Fitting a nanobody to a mixed surface on a GrpB family protein

This site poses two chemical problems at once. Its helices carry charged side chains that are comfortable in water, while the neighbouring strands and loops expose aromatic and aliphatic groups. A binder has to cover the greasy parts without burying a charge that has no partner.

The target is a GrpB family protein from Alkalicoccobacillus porphyridii: MRRWSRVSEYVDKSQWPVWAEEPIIIEEPTPMWQVMGEEEKKKLFTLLGAFAVKEIEHIGSTSIPNLPAKPIIDMMAKIKDFGQLKEIIQVLEEFDWHYVPQDLDQREWRRYFVKVHNDKRVAHLHLVKEGTQRWDEHLKFRDTLRENKNVVQEYASLKKRLAIKFTDDREAYTEAKSQFIQSIIKQ

The starting binder is a 124-residue nanobody: QVQLVESGGGLVQAGGSLRLSCAASRRLDSFQAMAWFRQAPGKEREFVAKINIASDRTTYGDSVKGRFTISRDKGKNTVYLQMDSLKPEDTAVYYCAARPWPSNGVDPSAFDYWGQGTQVTVSS

The predicted pose of the binder on its target:
Amino acid sequence: MRRWSRVSEYVDKSQWPVWAEEPIIIEEPTPMWQVMGEEEKKKLFTLLGAFAVKEIEHIGSTSIPNLPAKPIIDMMAKIKDFGQLKEIIQVLEEFDWHYVPQDLDQREWRRYFVKVHNDKRVAHLHLVKEGTQRWDEHLKFRDTLRENKNVVQEYASLKKRLAIKFTDDREAYTEAKSQFIQSIIKQ
Amino acid sequence: QVQLVESGGGLVQAGGSLRLSCAASRRLDSFQAMAWFRQAPGKEREFVAKINIASDRTTYGDSVKGRFTISRDKGKNTVYLQMDSLKPEDTAVYYCAARPWPSNGVDPSAFDYWGQGTQVTVSS
């Protein structure tokens, strides 16, 4: 009996907030996703500069050209610690960024925000604590796929199959992608 | 599995005050927001006040702005509605609501958990 995978599975399953129950709809890629990512990056630099945030990146599938994806702009920003979280939450709320309670997110290495427009999630912000491997892992995944069209096509095909199979189960969808994502990160 | 229990309703004369309480079965910081709504007979449920838990930012409906105050007790899992300068048109069943997930707006559909309601009656 393998017991070590049990801890990994619990962490993976517990990392998706309950609020992520929206249907998984994969859309064809558009260059506008990269444009929107650059626009969000500039806005977030303005909003978060007072908190000594100096690194902000567009990550995830919409940061990779020609990759079908959910139309969600995933941003991550690096911060030293969460000591000013309340002030950050207050600033971000004025610009439609809403804090996700820690009990829902359950990730000590980040604080999580969602941007909602017309009752749909349009962007995510990962406020990532400095010193975590998660920052480098997100960048490695993104940068590897940006440079490898064959890998992009393989991932696109996988996501389309999984989106049909797990249409109403975001956690199962995310878990099923995990092996592929890990294989890229560990190259 | 979240329970919200309102209390503090009753009969009060116009110009008077009441304080409503909403006790939650979970820590308040497990919610993005908590709110008060009200429903008068024959009318739709109306937004009264909201508090964003992490920021303490408050929002009020136009009809109660300046007279009602939403607040919370950091030591208890309780949200309050202080209602001052009450008018007969404030007569309604008042409901506490909560949402864990961020949403746009203050429609009842933006809230997942609801209390049973408490009656407030303001006499002339």

Numbering runs sequentially along each chain, with no antibody scheme, and mutations always refer to the binder. All structures and binding effects here are computed estimates that would need confirming at the bench.

Does N104D bring stronger binding than the starting design? No, predicted binding weakens sharply. N104, in CDR3, rests against the target's V116, and with aspartate the model finds no reliable pose. The shape hardly changes, so the likely trouble is an uncompensated negative charge near the target's D119.

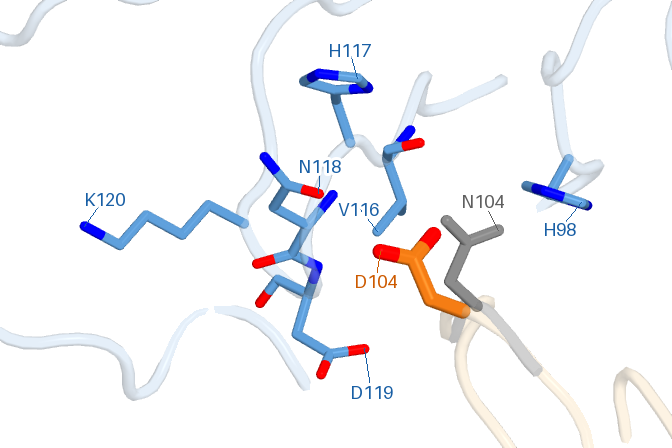
N104D laid onto the earlier pose, with the old side chain gray, the new one orange, and target residues including V116 and D119 blue. Only one of the repeated predictions is pictured each time, with dashes for its possible hydrogen bonds; some don't hold up in repeat predictions, and the text doesn't count them.

Is Q32N+N104D a gain, a loss or a wash? A large predicted loss. Q32, in CDR1, lies against the target's P101, and shortening it does nothing to rescue the aspartate: the complex remains uncertain. Since N104D is already costly alone, this step says little about Q32N.

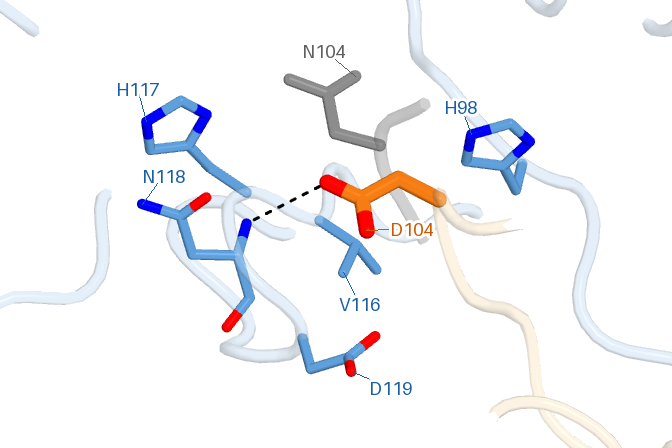
N104D beside the target's H98, V116, N118 and D119.

What does S55K+P100M do to binding? It greatly weakens it in the prediction, leaving no trustworthy pose. S55, in CDR2, hydrogen bonds to the target's Q90 through its backbone and also to E93, while P100, in CDR3, touches the target's L104. Lysine may be too long for that spot, or methionine may reshape the loop.

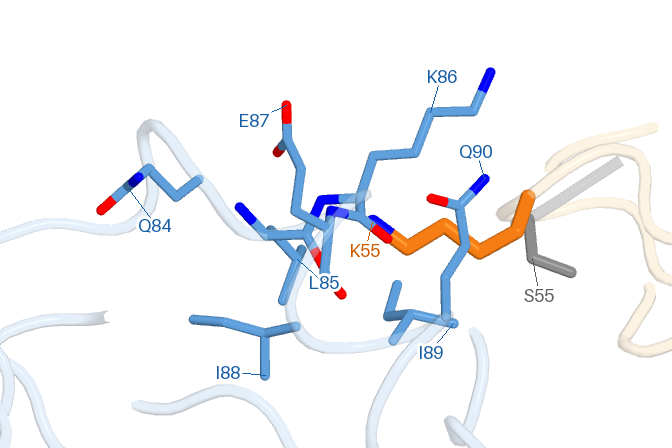
S55K laid onto the earlier pose, near the target's K86, I89 and Q90.

Where does R57K land relative to the best design so far? Far below it in predicted binding, with no settled pose. R57, in CDR2, forms salt bridges with the target's E93 and E94 and hydrogen bonds to the Q90 backbone. Lysine keeps the charge, but probably cannot engage those partners together as arginine's broad guanidinium group can.

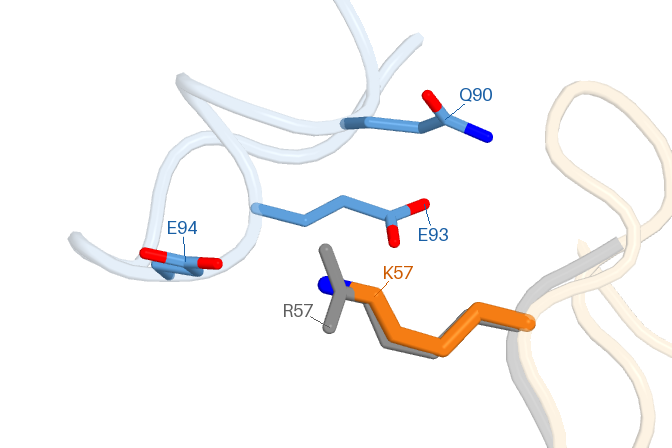
R57K laid onto the earlier pose, facing the target's Q90, E93 and E94.

Does D56T+P102V cost us anything? Yes, much of the predicted binding, and the placement becomes uncertain. Threonine cannot keep the salt bridge from CDR2's D56 to the target's K86. Valine replaces a rigid CDR3 proline nestled against the target's H98 and V100. Either could be responsible.

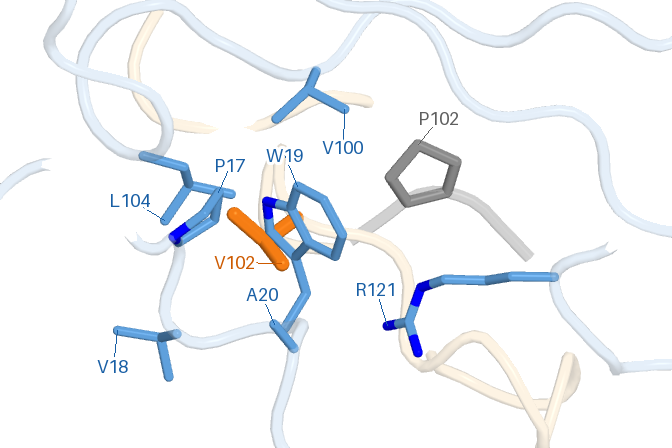
P102V laid onto the earlier pose, near the target's W19, V100 and L104.

Is Q32N alone predicted to be an improvement? No, it is a big setback, again without a dependable pose. Asparagine keeps the amide but is one methylene shorter, which suggests that Q32 needs its full reach to lie against the target's P101.

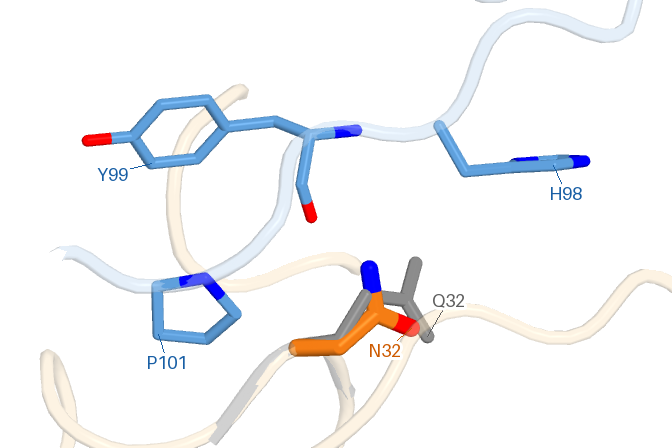
Q32N laid onto the earlier pose, beside the target's H98, Y99 and P101.

Does R27P+W101V strengthen binding? No, modelled binding falls steeply and no clear pose emerges. CDR1 gives up R27's salt bridge to the target's D103, and CDR3 gives up the large W101 ring that sits against the target's W19. Both losses look expensive, but this step cannot separate them.

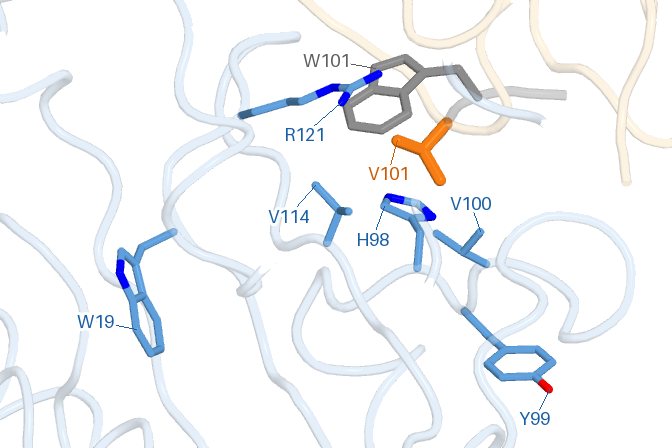
W101V among the target's W19, H98, V100 and V114.

A quick check on P100G+S103R: gain, loss or wash? A predicted gain, and both mutations carry forward. Glycine only brushes the target's P101 and L104, giving up proline's packing on L104. S103 grazed the target's D119, and arginine now grazes V18 as well. Such faint contacts don't explain the gain, though a freer CDR3 or a positive charge near D119 might help.

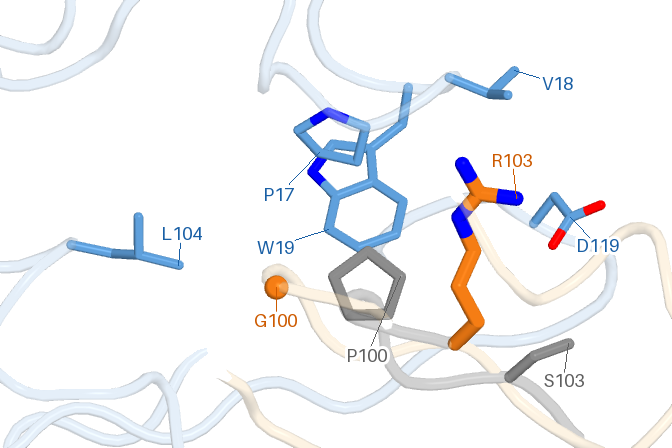
P100G+S103R with the target's P17, V18, W19, L104 and D119.

What does A54R do to binding? It weakens it drastically in the model, which no longer places the binder with confidence. A54, in CDR2, tucks its methyl group against the target's I89 and Y99. That hydrophobic nook probably has no room for a long, charged side chain.

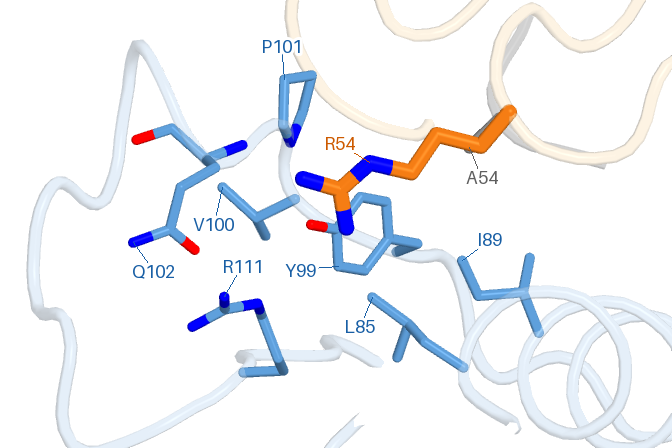
A54R laid onto the earlier pose, near the target's I89 and Y99.

Where does Y113S land against the best design so far? About level in predicted binding, so tyrosine stays. Either residue at this CDR3 position only skims the target's Q15, and the binder's R57 picks up some packing on E94. The ring seems to contribute little in this design.

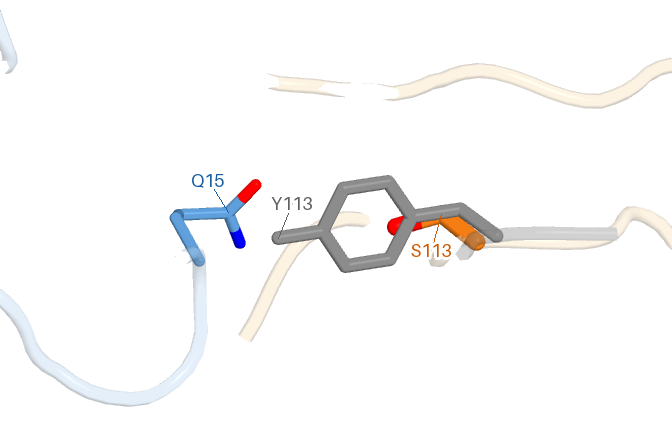
Y113S next to the target's Q15.

Does S55T+N104Q cost any binding? Yes, the predicted loss is large, and the binder shifts. T55 leans on the target's Q90 without serine's hydrogen bonds, while Q104 trades packing on the target's V116 for a hydrogen bond to the N118 backbone. R57 gains a hydrogen bond to Q90 and R103 a salt bridge to D119, but the binder loses its bridges to K86 and E93 and its packing on Y99. Extra bulk at either position may be dislodging CDR2.

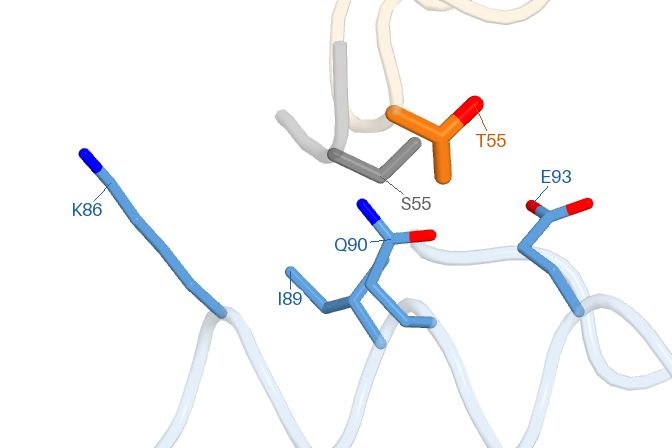
S55T beside the target's K86, I89, Q90 and E93.

Is D56E expected to improve on the best design so far? Yes, and it is kept. Glutamate preserves the salt bridge to the target's K86, and the binder's framework K74 no longer sits close to that lysine. The extra methylene plausibly lets the bridge form while the positive charges stay apart.

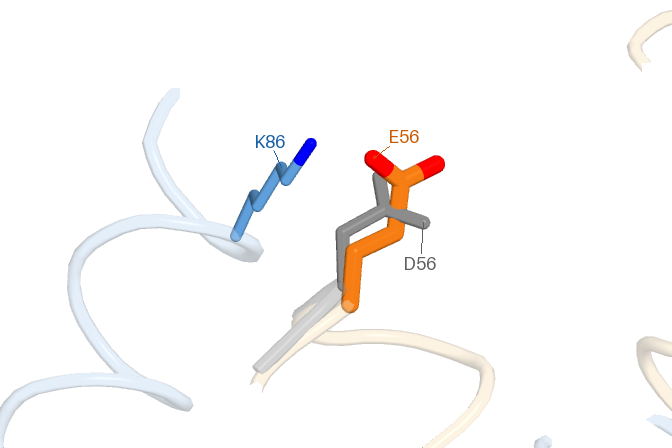
D56E and the target's K86.

Does N52S bring stronger binding? No, predicted binding weakens. N52, in CDR2, both hydrogen bonds to the target's E93 and packs against it. Serine keeps only the hydrogen bond, so asparagine's extra surface appears to matter.

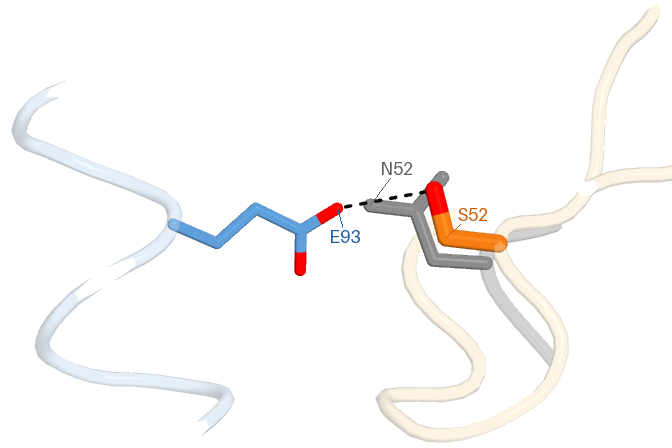
N52S and the target's E93.

Is E56D+R57S a gain, a loss or a wash? A heavy predicted loss, with a shifted pose. D56 still pairs with the target's K86, but S57 abandons E93 and E94 and scarcely reaches Q90. The binder gains packing on I89, Q90 and P17, yet S55 loses its hydrogen bond to E93 and W101 leaves the target's Y112. Given the R57K result, the missing arginine is the main suspect, although this step also undoes a helpful mutation.

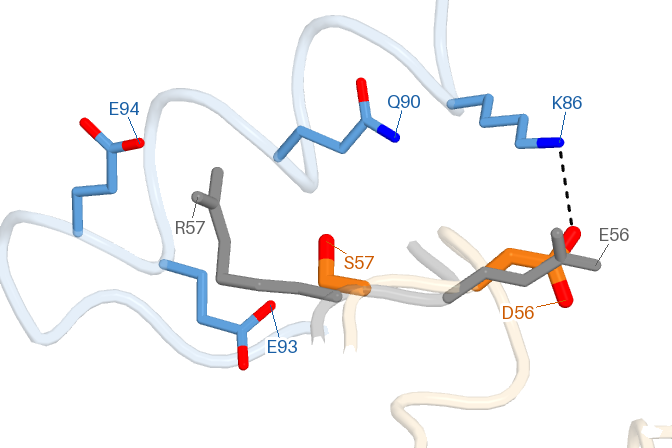
E56D+R57S facing the target's K86, Q90, E93 and E94.

What does N104D do now, on top of D56E+P100G+S103R? It strengthens predicted binding and joins the best design so far. Aspartate keeps the packing on the target's V116, while the hydrogen bond moves from the V116 backbone to that of N118. The binder's R103 also gains a salt bridge to the target's D119. That neighbouring arginine, absent when N104D did so badly, may offset the new charge, though the other retained mutations could contribute.

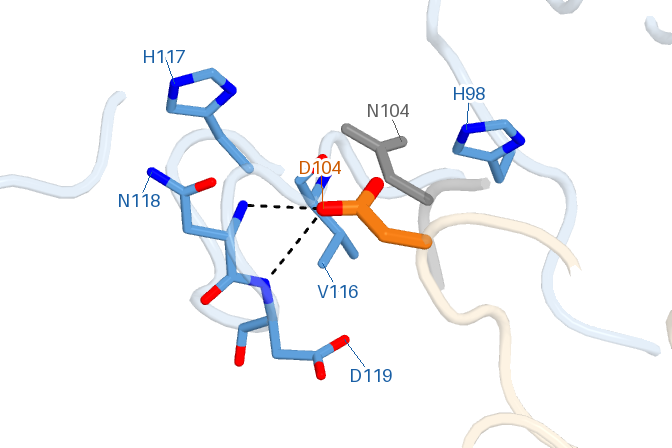
N104D with the target's V116, H117, N118 and D119.

Where does S55G+G100Y land? Far below the best design so far in the prediction, and in a different pose. G55 loses the hydrogen bonds to the target's Q90 and E93, ending up loosely beside S14 and Q15. Y100 packs against the target's W19 and H98 and hydrogen bonds to H98, but those contacts belong to the poorer arrangement. A lost CDR2 anchor or a crowded CDR3 could each explain the move.

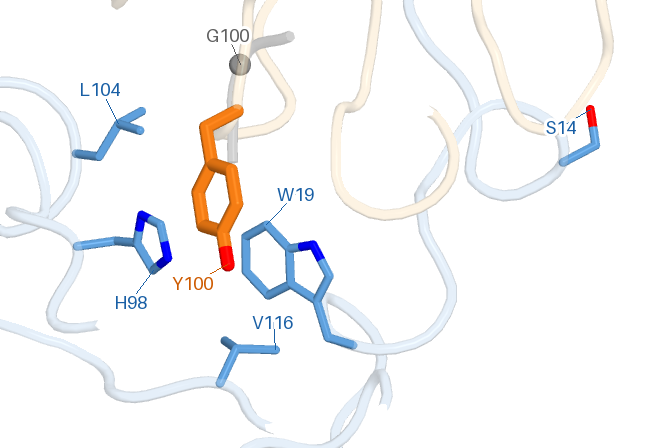
G100Y among the target's S14, W19, H98, L104 and V116.

Does D104S+D112N cost us anything? Yes, predicted binding drops. S104 leaves the target's V116 and N118 to pack and hydrogen bond with D119. N112, also in CDR3, faintly touches the target's S14, Q15 and W16, where aspartate made no steady contact. The rearrangement at 104 seems the likelier cause, but neither mutation is tested alone.

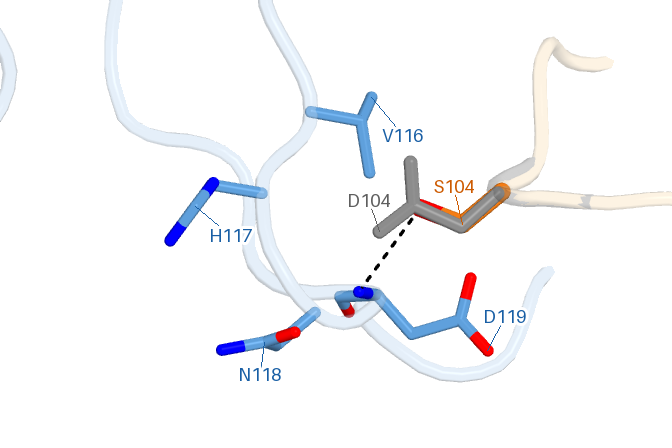
D104S beside the target's V116, N118 and D119.

The best design overall carries D56E+P100G+S103R+N104D. It has a confidently modelled interface and is predicted to bind far better than the start: QVQLVESGGGLVQAGGSLRLSCAASRRLDSFQAMAWFRQAPGKEREFVAKINIASERTTYGDSVKGRFTISRDKGKNTVYLQMDSLKPEDTAVYYCAARGWPRDGVDPSAFDYWGQGTQVTVSS

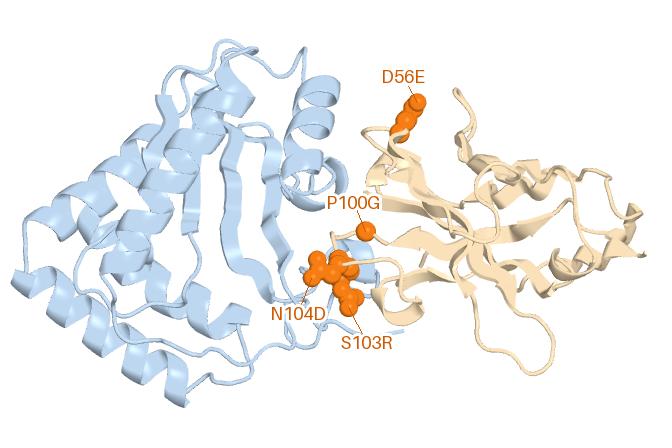
The final complex, with the target pale blue, the binder pale orange, and side chains that differ from the start as orange spheres.

Against the target's helix bearing K86, Q90, E93 and E94, the predictions favor a closely fitted CDR2: asparagine at 52, a small alanine at 54, serine at 55, glutamate at 56 and arginine at 57. In CDR1, they favor glutamine at 32 against the target's P101, while R27 supplies a salt bridge to the target's D103.

On the hydrophobic patch, the favored CDR3 lays W101 against the target's P17, W19, V100, L104 and Y112, and P102 against H98, V100 and V114, though neither is mutated alone. Glycine at 100 and arginine at 103 are favored as a pair, with R103 bridging to the target's D119 once aspartate is at 104. Position 113 looks tolerant, even though its tyrosine contacts the target's S14 in the final model.

The predictions argue against a long, charged residue at 54, shorter side chains at 32 and 52, and lysine as a stand-in for R57. Every variant that replaces S55 also fares badly, albeit alongside another mutation. Aspartate at 104 is disfavored in the starting loop and favored only in the revised design, so it should be chosen together with its neighbours.